Reading substitutions in a minibinder against a recombinase family protein

The target is a recombinase family protein from Pseudomonadota, possibly a single domain of it.

Target sequence: MARISYYRCSSDTQSIEAQRAALGGQFDREFSDEGVSGATLAADRPGFAKLLSFIRDGDSLHLYALDRLGRDALDVQATVRKLLEMGVTIDVRGLGVNGGAKVGHSAA

Starting binder: MKKEEKEKLYEEALKIYEKVKEKVKNDPEKYKEFKKYENEFVHDYLVLEGLIKSEDKKTEEERIEFGKEFIKYLKKNQ

Folding the sequences together gives this model.
Amino acid sequence: MARISYYRCSSDTQSIEAQRAALGGQFDREFSDEGVSGATLAADRPGFAKLLSFIRDGDSLHLYALDRLGRDALDVQATVRKLLEMGVTIDVRGLGVNGGAKVGHSAA
Amino acid sequence: MKKEEKEKLYEEALKIYEKVKEKVKNDPEKYKEFKKYENEFVHDYLVLEGLIKSEDKKTEEERIEFGKEFIKYLKKNQ
């Protein structure tokens, strides 16, 4: 049972080391897509395709944020369900650098 | 009630999500805002469904409340 991480960044900002540092764990294998747009379907990403060929039933996939797994909500949901069908568990740190839409007033 | 409430929220959101996405996709500032809402919505939905684990500290109630906010946001931009 392997602990696997996946990272993705666009070409204009280097963030893979930041994502790796934020996850903080030791992983048996890392996969990445450097210079790949978030608008690209997960299935079309070369590094993710290699990850899918490696990952097996009982492995865990670790991500800085869920938006690493797809270009939109539908792609992310489909990708998550595919991984679950393969017997893979998915663990995300949070909402990532861009965060969520936490609108409204601050409360203590 | 919460189980049925969150299912209803997510079904309602899906009905208008694609229309709003199409309306805002060519406006950089509106699209940036849309992606933040979308990101938090799908994250919360998948956690509530038990399909992913998250290290954030949100409660089930906070995730459901955000779903209501997402629907309000979608209707405002529809």

All structures and effects here come from computational predictions assessed at the interface, not from measurements.

Problem: In the binder's second helix, E38 lies against target D72 and A73, while E40 touches target L95 and G100 and hydrogen-bonds to the A101 backbone. Does E38Y/E40K strengthen or weaken the predicted complex?

Solution: It weakens it greatly, leaving no reliable binding mode. Either the added bulk or the reversed charge could be responsible. The starting design remains the parent, the best design so far, on which each variant is built.

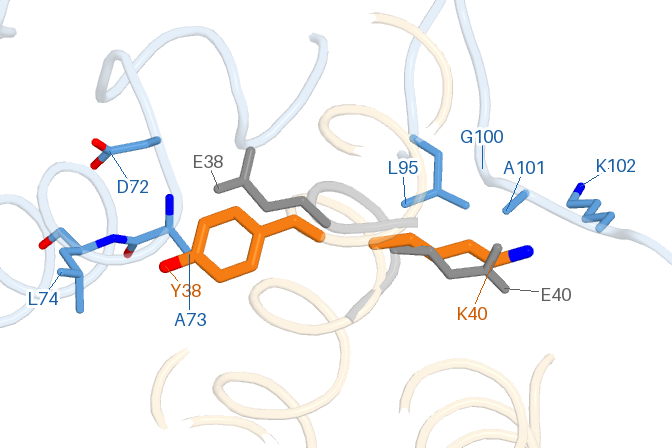
E38Y/E40K laid onto the parent's pose near target D72, A73, L95 and A101, with old side chains gray, new ones orange and target residues blue. Dashes in these pictures mark polar contacts in a single prediction; only those that persist from model to model count as bonds in the text.

Problem: Binder K35 hydrogen-bonds to the backbone of target R71, and H43 rests on target L66 and L95. Relative to the parent, would K35A/H43K be expected to raise or lower binding?

Solution: Lower it sharply, most likely. The variant cannot be placed with confidence. Alanine cannot make the side-chain hydrogen bond, and lysine may be a poor fit between leucines.

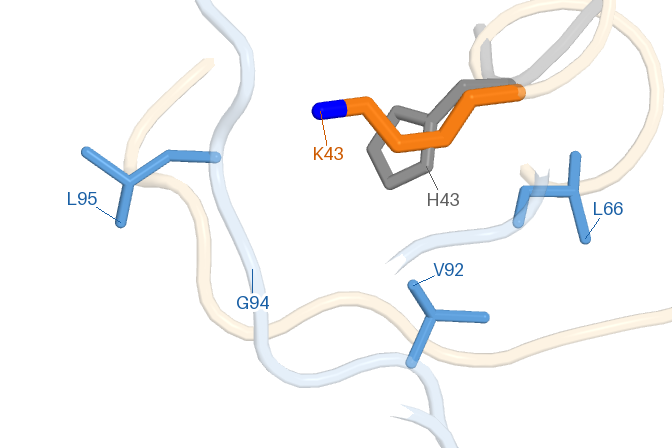
H43K with target L66, V92, G94 and L95.

Problem: Binder K36, like E40, contacts the target loop at G100 and A101. Does K36Y/E40L reduce the predicted affinity?

Solution: Yes, affinity seems to decrease. Y36 finds no lasting partner and L40 keeps only target L95. Binder Y37 and F66 leave target A101, and binder N39 swaps its hydrogen bond from target G99 to D67. The two bulky replacements may sit poorly beside this loop.

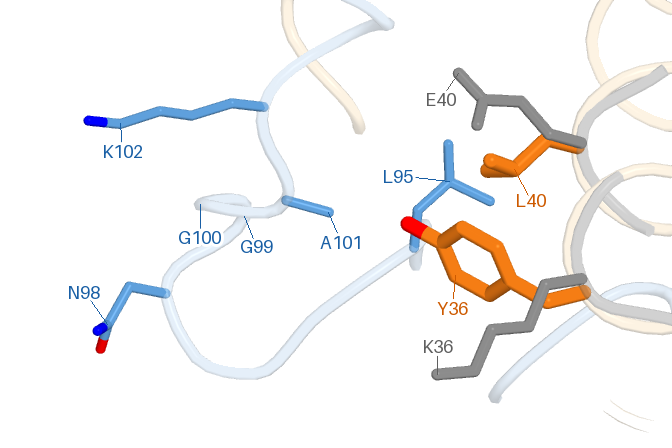
K36Y/E40L beside target L95 and N98 to K102.

Problem: In a binder loop, S54 grazes target V92 to G94. E55 pairs backbones with target V92 and touches R93, close to the like-charged D91. Would S54K/E55L tighten or loosen the modelled grip?

Solution: Loosen it severely, with no dependable pose remaining. Removing a repulsion is not enough here, perhaps because K54 brings bulk and positive charge near target R93.

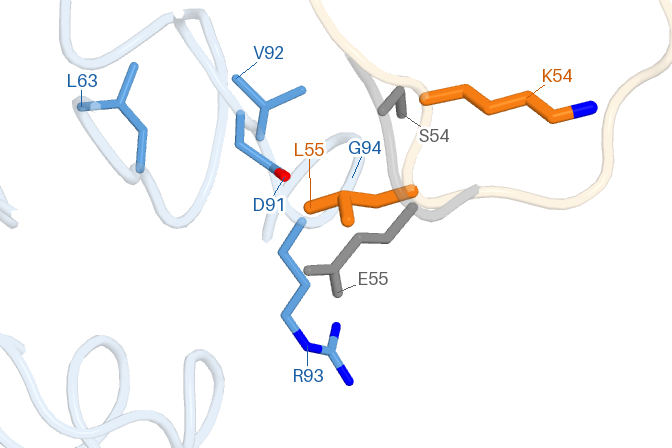
S54K/E55L laid onto the parent's pose beside target D91 to G94.

Problem: Binder L14, in the first helix, has no stable target contact, and V42, in the second, sits on target A73. Is L14M/V42I predicted to be harmful or helpful?

Solution: Helpful, and this variant becomes the parent. M14 just reaches target L74, while I42 stays on A73. Slightly longer nonpolar side chains probably fit this target helix more snugly, though either substitution could account for the gain.

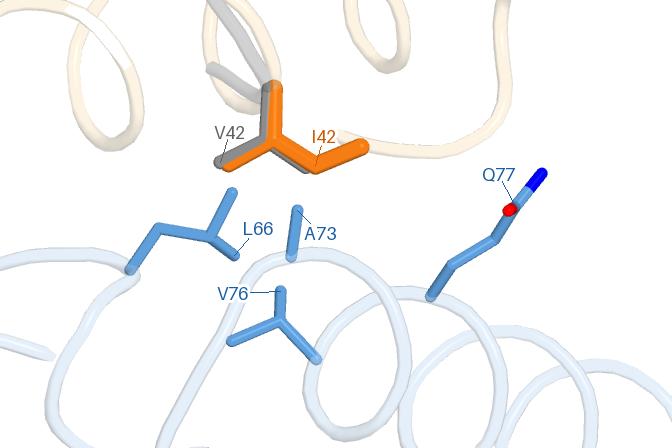
V42I with target L66, A73, V76 and Q77.

Problem: Binder Y17 covers target A73 and L74, and E40 reaches the target's A101 backbone. Does Y17K/E40D strengthen or weaken the predicted complex?

Solution: It weakens it drastically, and no credible pose emerges. Lysine likely covers the nonpolar patch less well than a ring does, and the shorter aspartate may hold its charge in an awkward place.

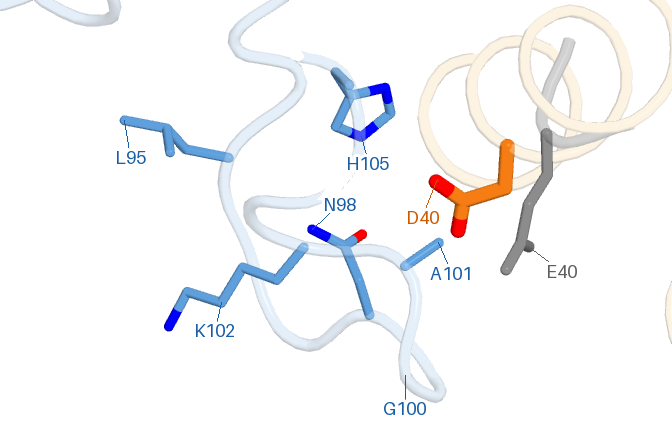
E40D with target L95, G100, A101 and K102.

Problem: Binder M14 brushes target L74, and F66, in the third helix, lies on target A101 and K102. Would M14Y/F66I be expected to raise or lower binding?

Solution: Lower it considerably, most likely. Y14 still only skims L74, and I66 loses touch with the target. Binder I42 gains target L66, but binder Y10, Y17 and Y37 lose contacts with target Q77, A73 and A101, respectively. The new ring may displace its neighbors, while isoleucine may lack phenylalanine's reach.

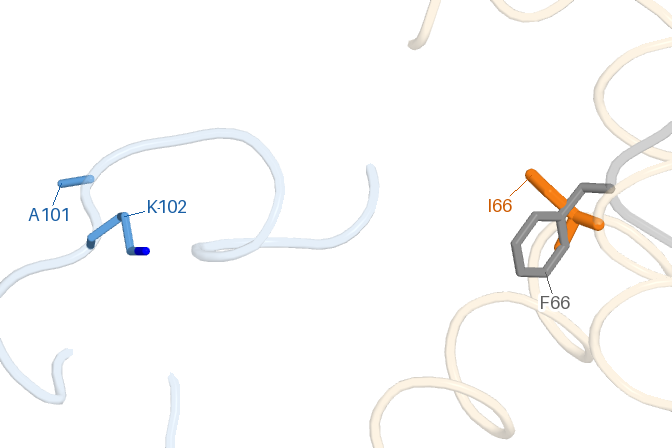
F66I with target A101 and K102.

Problem: Binder I42 sits on target A73, and M14 is at the edge of target L74. Does M14L/I42F reduce the predicted affinity?

Solution: Yes, it seems to fall steeply. L14 loses contact, while F42 touches both A73 and Q77. Binder Y17 leaves target A73, the salt bridge from binder K21 to target D72 breaks, and K35 loses its bond to target R71. Since L14 only restores the starting residue, the likelier cause is a ring at 42 wedging the helices apart.

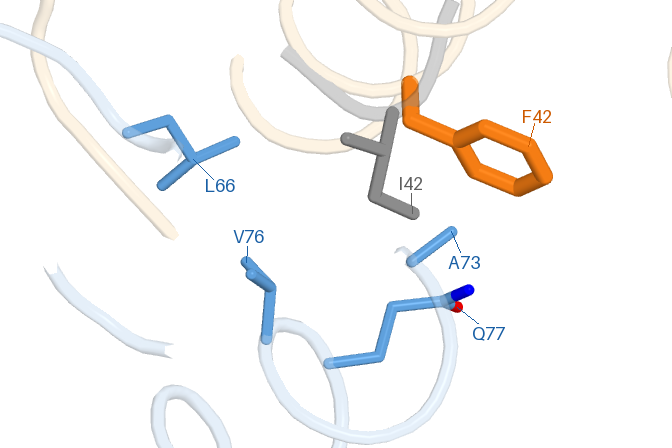
I42F with target L66, A73, V76 and Q77.

Problem: Binder K35 bonds to the target's R71 backbone, and the loop residue I52 nestles among target L66, V80 and I90. Would K35E/I52F tighten or loosen the modelled grip?

Solution: Loosen it greatly, and the binder shifts to another pose. F52 keeps those partners and adds target G100. E35 forms a salt bridge with target R68 but lies near the negative D67. Charge reversal or crowding could drive the shift, and new contacts evidently need not mean a better fit.

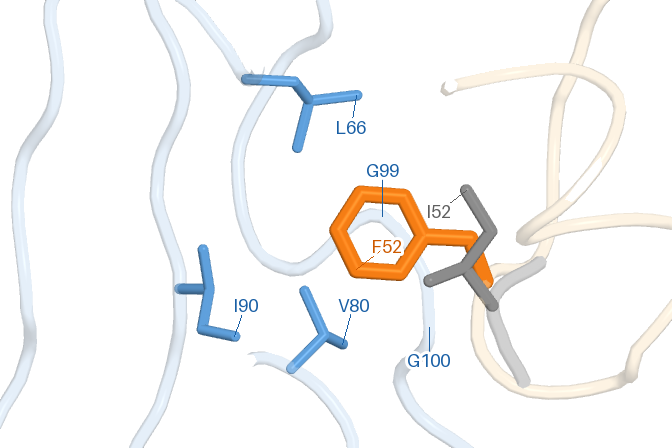
I52F with target L66, V80, I90 and G100, the parent laid onto the new pose.

Problem: Binder Y10 lies against target Q77 and hydrogen-bonds to it, while K35 bonds to the target's R71 backbone. Is Y10E/K35R predicted to be harmful or helpful?

Solution: Neither; it is roughly neutral, so the parent stays. E10 lets go of the target, but R35 keeps the backbone bond and also touches target D72. Arginine probably preserves lysine's role as a positive hydrogen-bond donor. Y10 is either dispensable or compensated for.

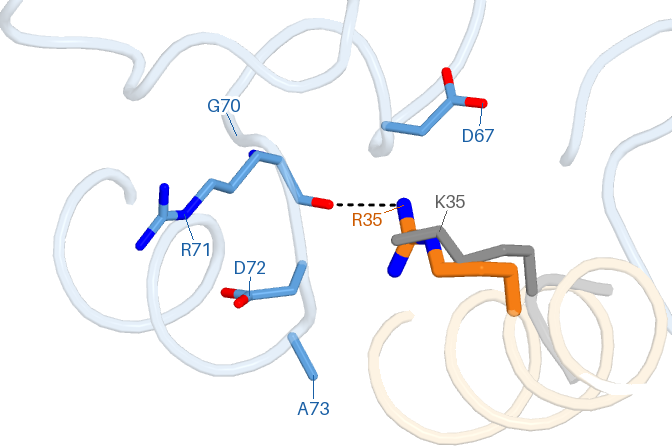
K35R with target D67, R71, D72 and A73.

Problem: Binder E40 contacts target L95, G100 and A101, whereas G67, in the third helix, has no regular partner. Does E40A/G67L strengthen or weaken the predicted complex?

Solution: It does neither, and the parent is kept. A40 touches only L95, and L67 stays off the target. Binder Y37 and F66 leave target A101, but Y37 finds target V103 and N39 engages target D67. The E40 hydrogen bond thus looks replaceable, at least when a small residue lets nearby contacts rearrange.

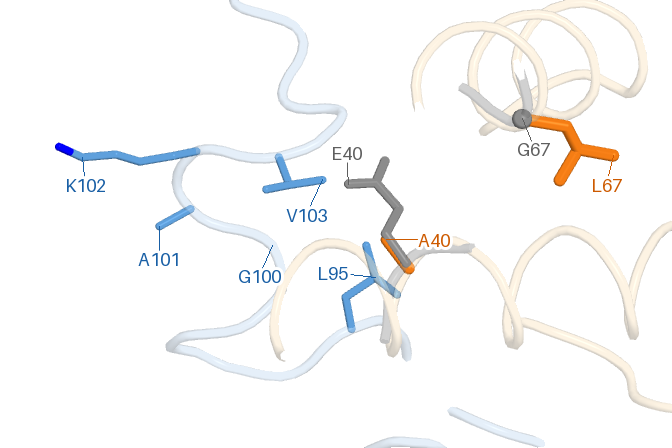
E40A/G67L with target L95 and G100 to V103.

Problem: Binder I42 contacts target A73. K53 pairs its backbone with target I90 and V92 and lies against D91. Would I42L/K53I be expected to raise or lower binding?

Solution: Lower it, most likely. L42 spreads across target L66, A73, V76 and Q77, and I53 keeps the backbone pairing and adds target T89. However, binder L46 and I52 both come off target V80. That shift in packing, or the loss of a positive charge beside D91, may outweigh the additions.

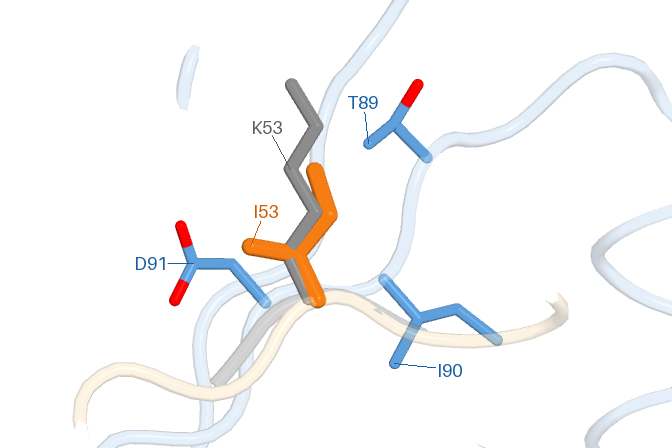
K53I with target T89, I90 and D91.

Problem: Binder Y10 hydrogen-bonds to target Q77, and in this parent H43 rests on target V92, G94 and L95. Does Y10F/H43N reduce the predicted affinity?

Solution: Yes, it seems to decrease. F10 touches Q77 without the hydrogen bond, and N43 retains only L95. Because an earlier variant tolerated losing Y10, the more plausible cause is that asparagine covers less of the target than histidine's ring.

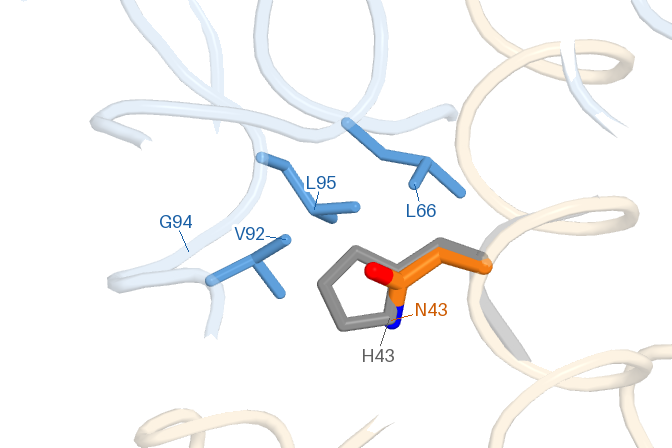
H43N with target L66, V92, G94 and L95.

Problem: Binder K35 donates a hydrogen bond to target R71, and E55 pairs backbones with target V92, near D91. Would K35E/E55D tighten or loosen the modelled grip?

Solution: Loosen it substantially, again in an altered pose. E35 bonds to target Q14 and sits near the negative D67, while D55 leaves the strand and merely grazes target N98. Both K35E variants move and fare poorly, which suggests that an acid is unwelcome at 35, although neither tests it alone.

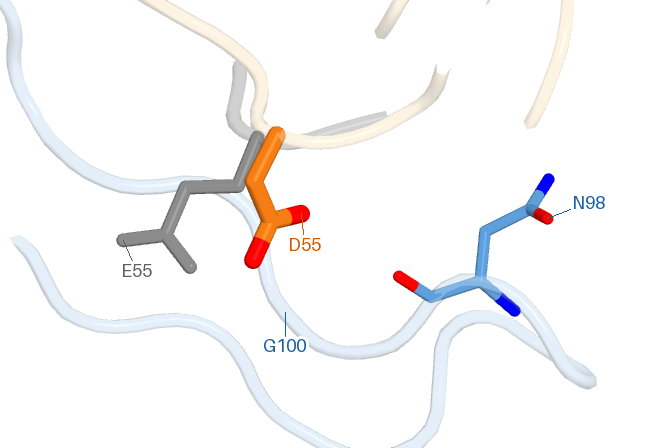
E55D with target N98 and G100, the parent laid onto the new pose.

Problem: Binder N39, in the second helix, hydrogen-bonds to the backbone of target L95, and E55 lies close to the acidic target D91. Is N39H/E55K predicted to be harmful or helpful?

Solution: Helpful, making this the new parent. H39 bonds to the target's D67 backbone and lies against D67 and L95. K55 keeps the V92 pairing and forms a salt bridge with D91, although binder Y37 slips off target A101. Turning repulsion into attraction and adding a ring could both contribute.

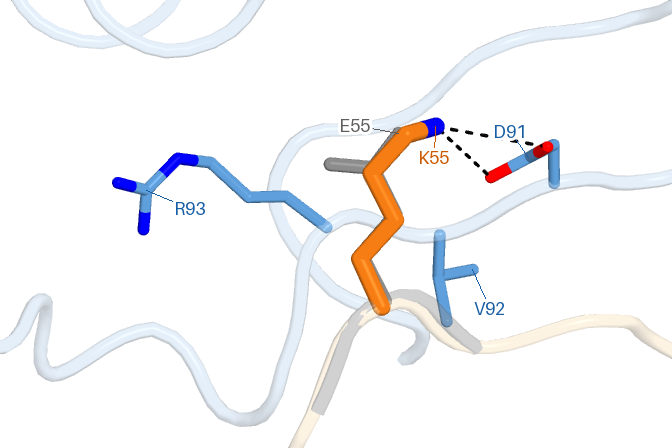
E55K with target D91, V92 and R93.

Problem: Binder K2, at the start of the chain, makes no persistent target contact, and the loop residue L51 touches target L84. Does K2S/L51Q strengthen or weaken the predicted complex?

Solution: It strengthens it, and both substitutions carry forward. S2 remains off the target and Q51 still touches L84, so the contacts offer no explanation for the gain.

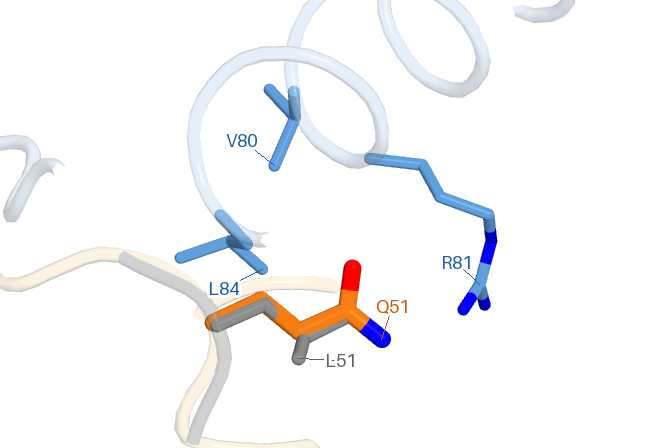
L51Q with target V80, R81 and L84.

Problem: Binder I52 sits among target L66, V80 and I90. K55 pairs with target V92 and touches R93, though its salt bridge is not evident in this parent. Would I52Q/K55F be expected to raise or lower binding?

Solution: Lower it greatly, most likely, as no trustworthy pose remains. Glutamine puts a polar group into a hydrophobic cluster, and phenylalanine removes a positive charge near target D91. Either could be costly.

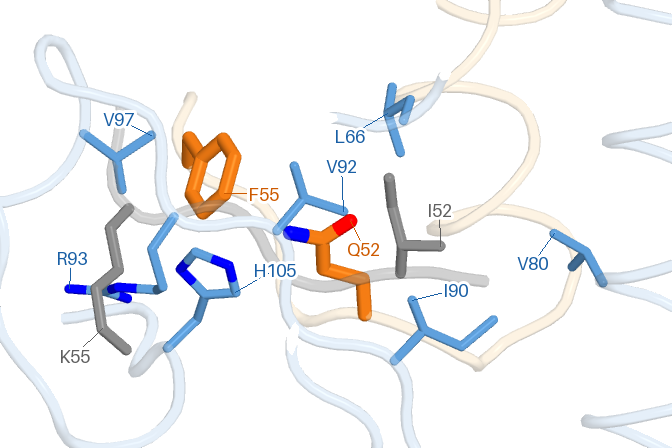
I52Q/K55F with target L66, V80, I90, V92 and R93.

The best design overall carries K2S/L14M/N39H/V42I/L51Q/E55K. It is predicted to bind far better than the starting binder, with a confidently modelled interface.

Final binder: MSKEEKEKLYEEAMKIYEKVKEKVKNDPEKYKEFKKYEHEFIHDYLVLEGQIKSKDKKTEEERIEFGKEFIKYLKKNQ

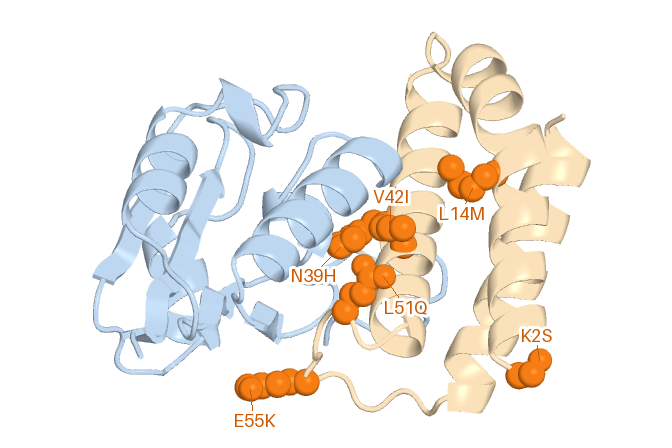
The final complex, with the target pale blue, the binder pale orange and side chains that differ from the start as orange spheres.

Substitutions always came in pairs, so preferences at single positions are inferences. The predictions favor closely fitted nonpolar side chains against the target's helical surface: M14 and Y17 at target L74 and A73, I42 at A73 and Q77, and L46 and I52 around V80. Near target L95, they favor histidines at binder 39 and 43, with F66 beside target A101.

Among polar contacts, the predictions favor lysine or arginine at binder 35 for the target's R71 backbone, and the best design retains K21 and E38 at target D72 and A73. Binder 53 and 55 pair backbones with the target strand from I90 to V92, preferably with lysines near D91. Binder 10 and 51 tolerate polar replacements, and 40 accepts glutamate or alanine.

The predictions argue against aromatic bulk at binder 14, 42 and 52, leucine at 42, glutamine at 52, an acid at 35, and lysine, leucine or aspartate at 40. They also disfavor giving up the rings at 17, 43 and 66, or putting hydrophobic side chains at 53 and 55.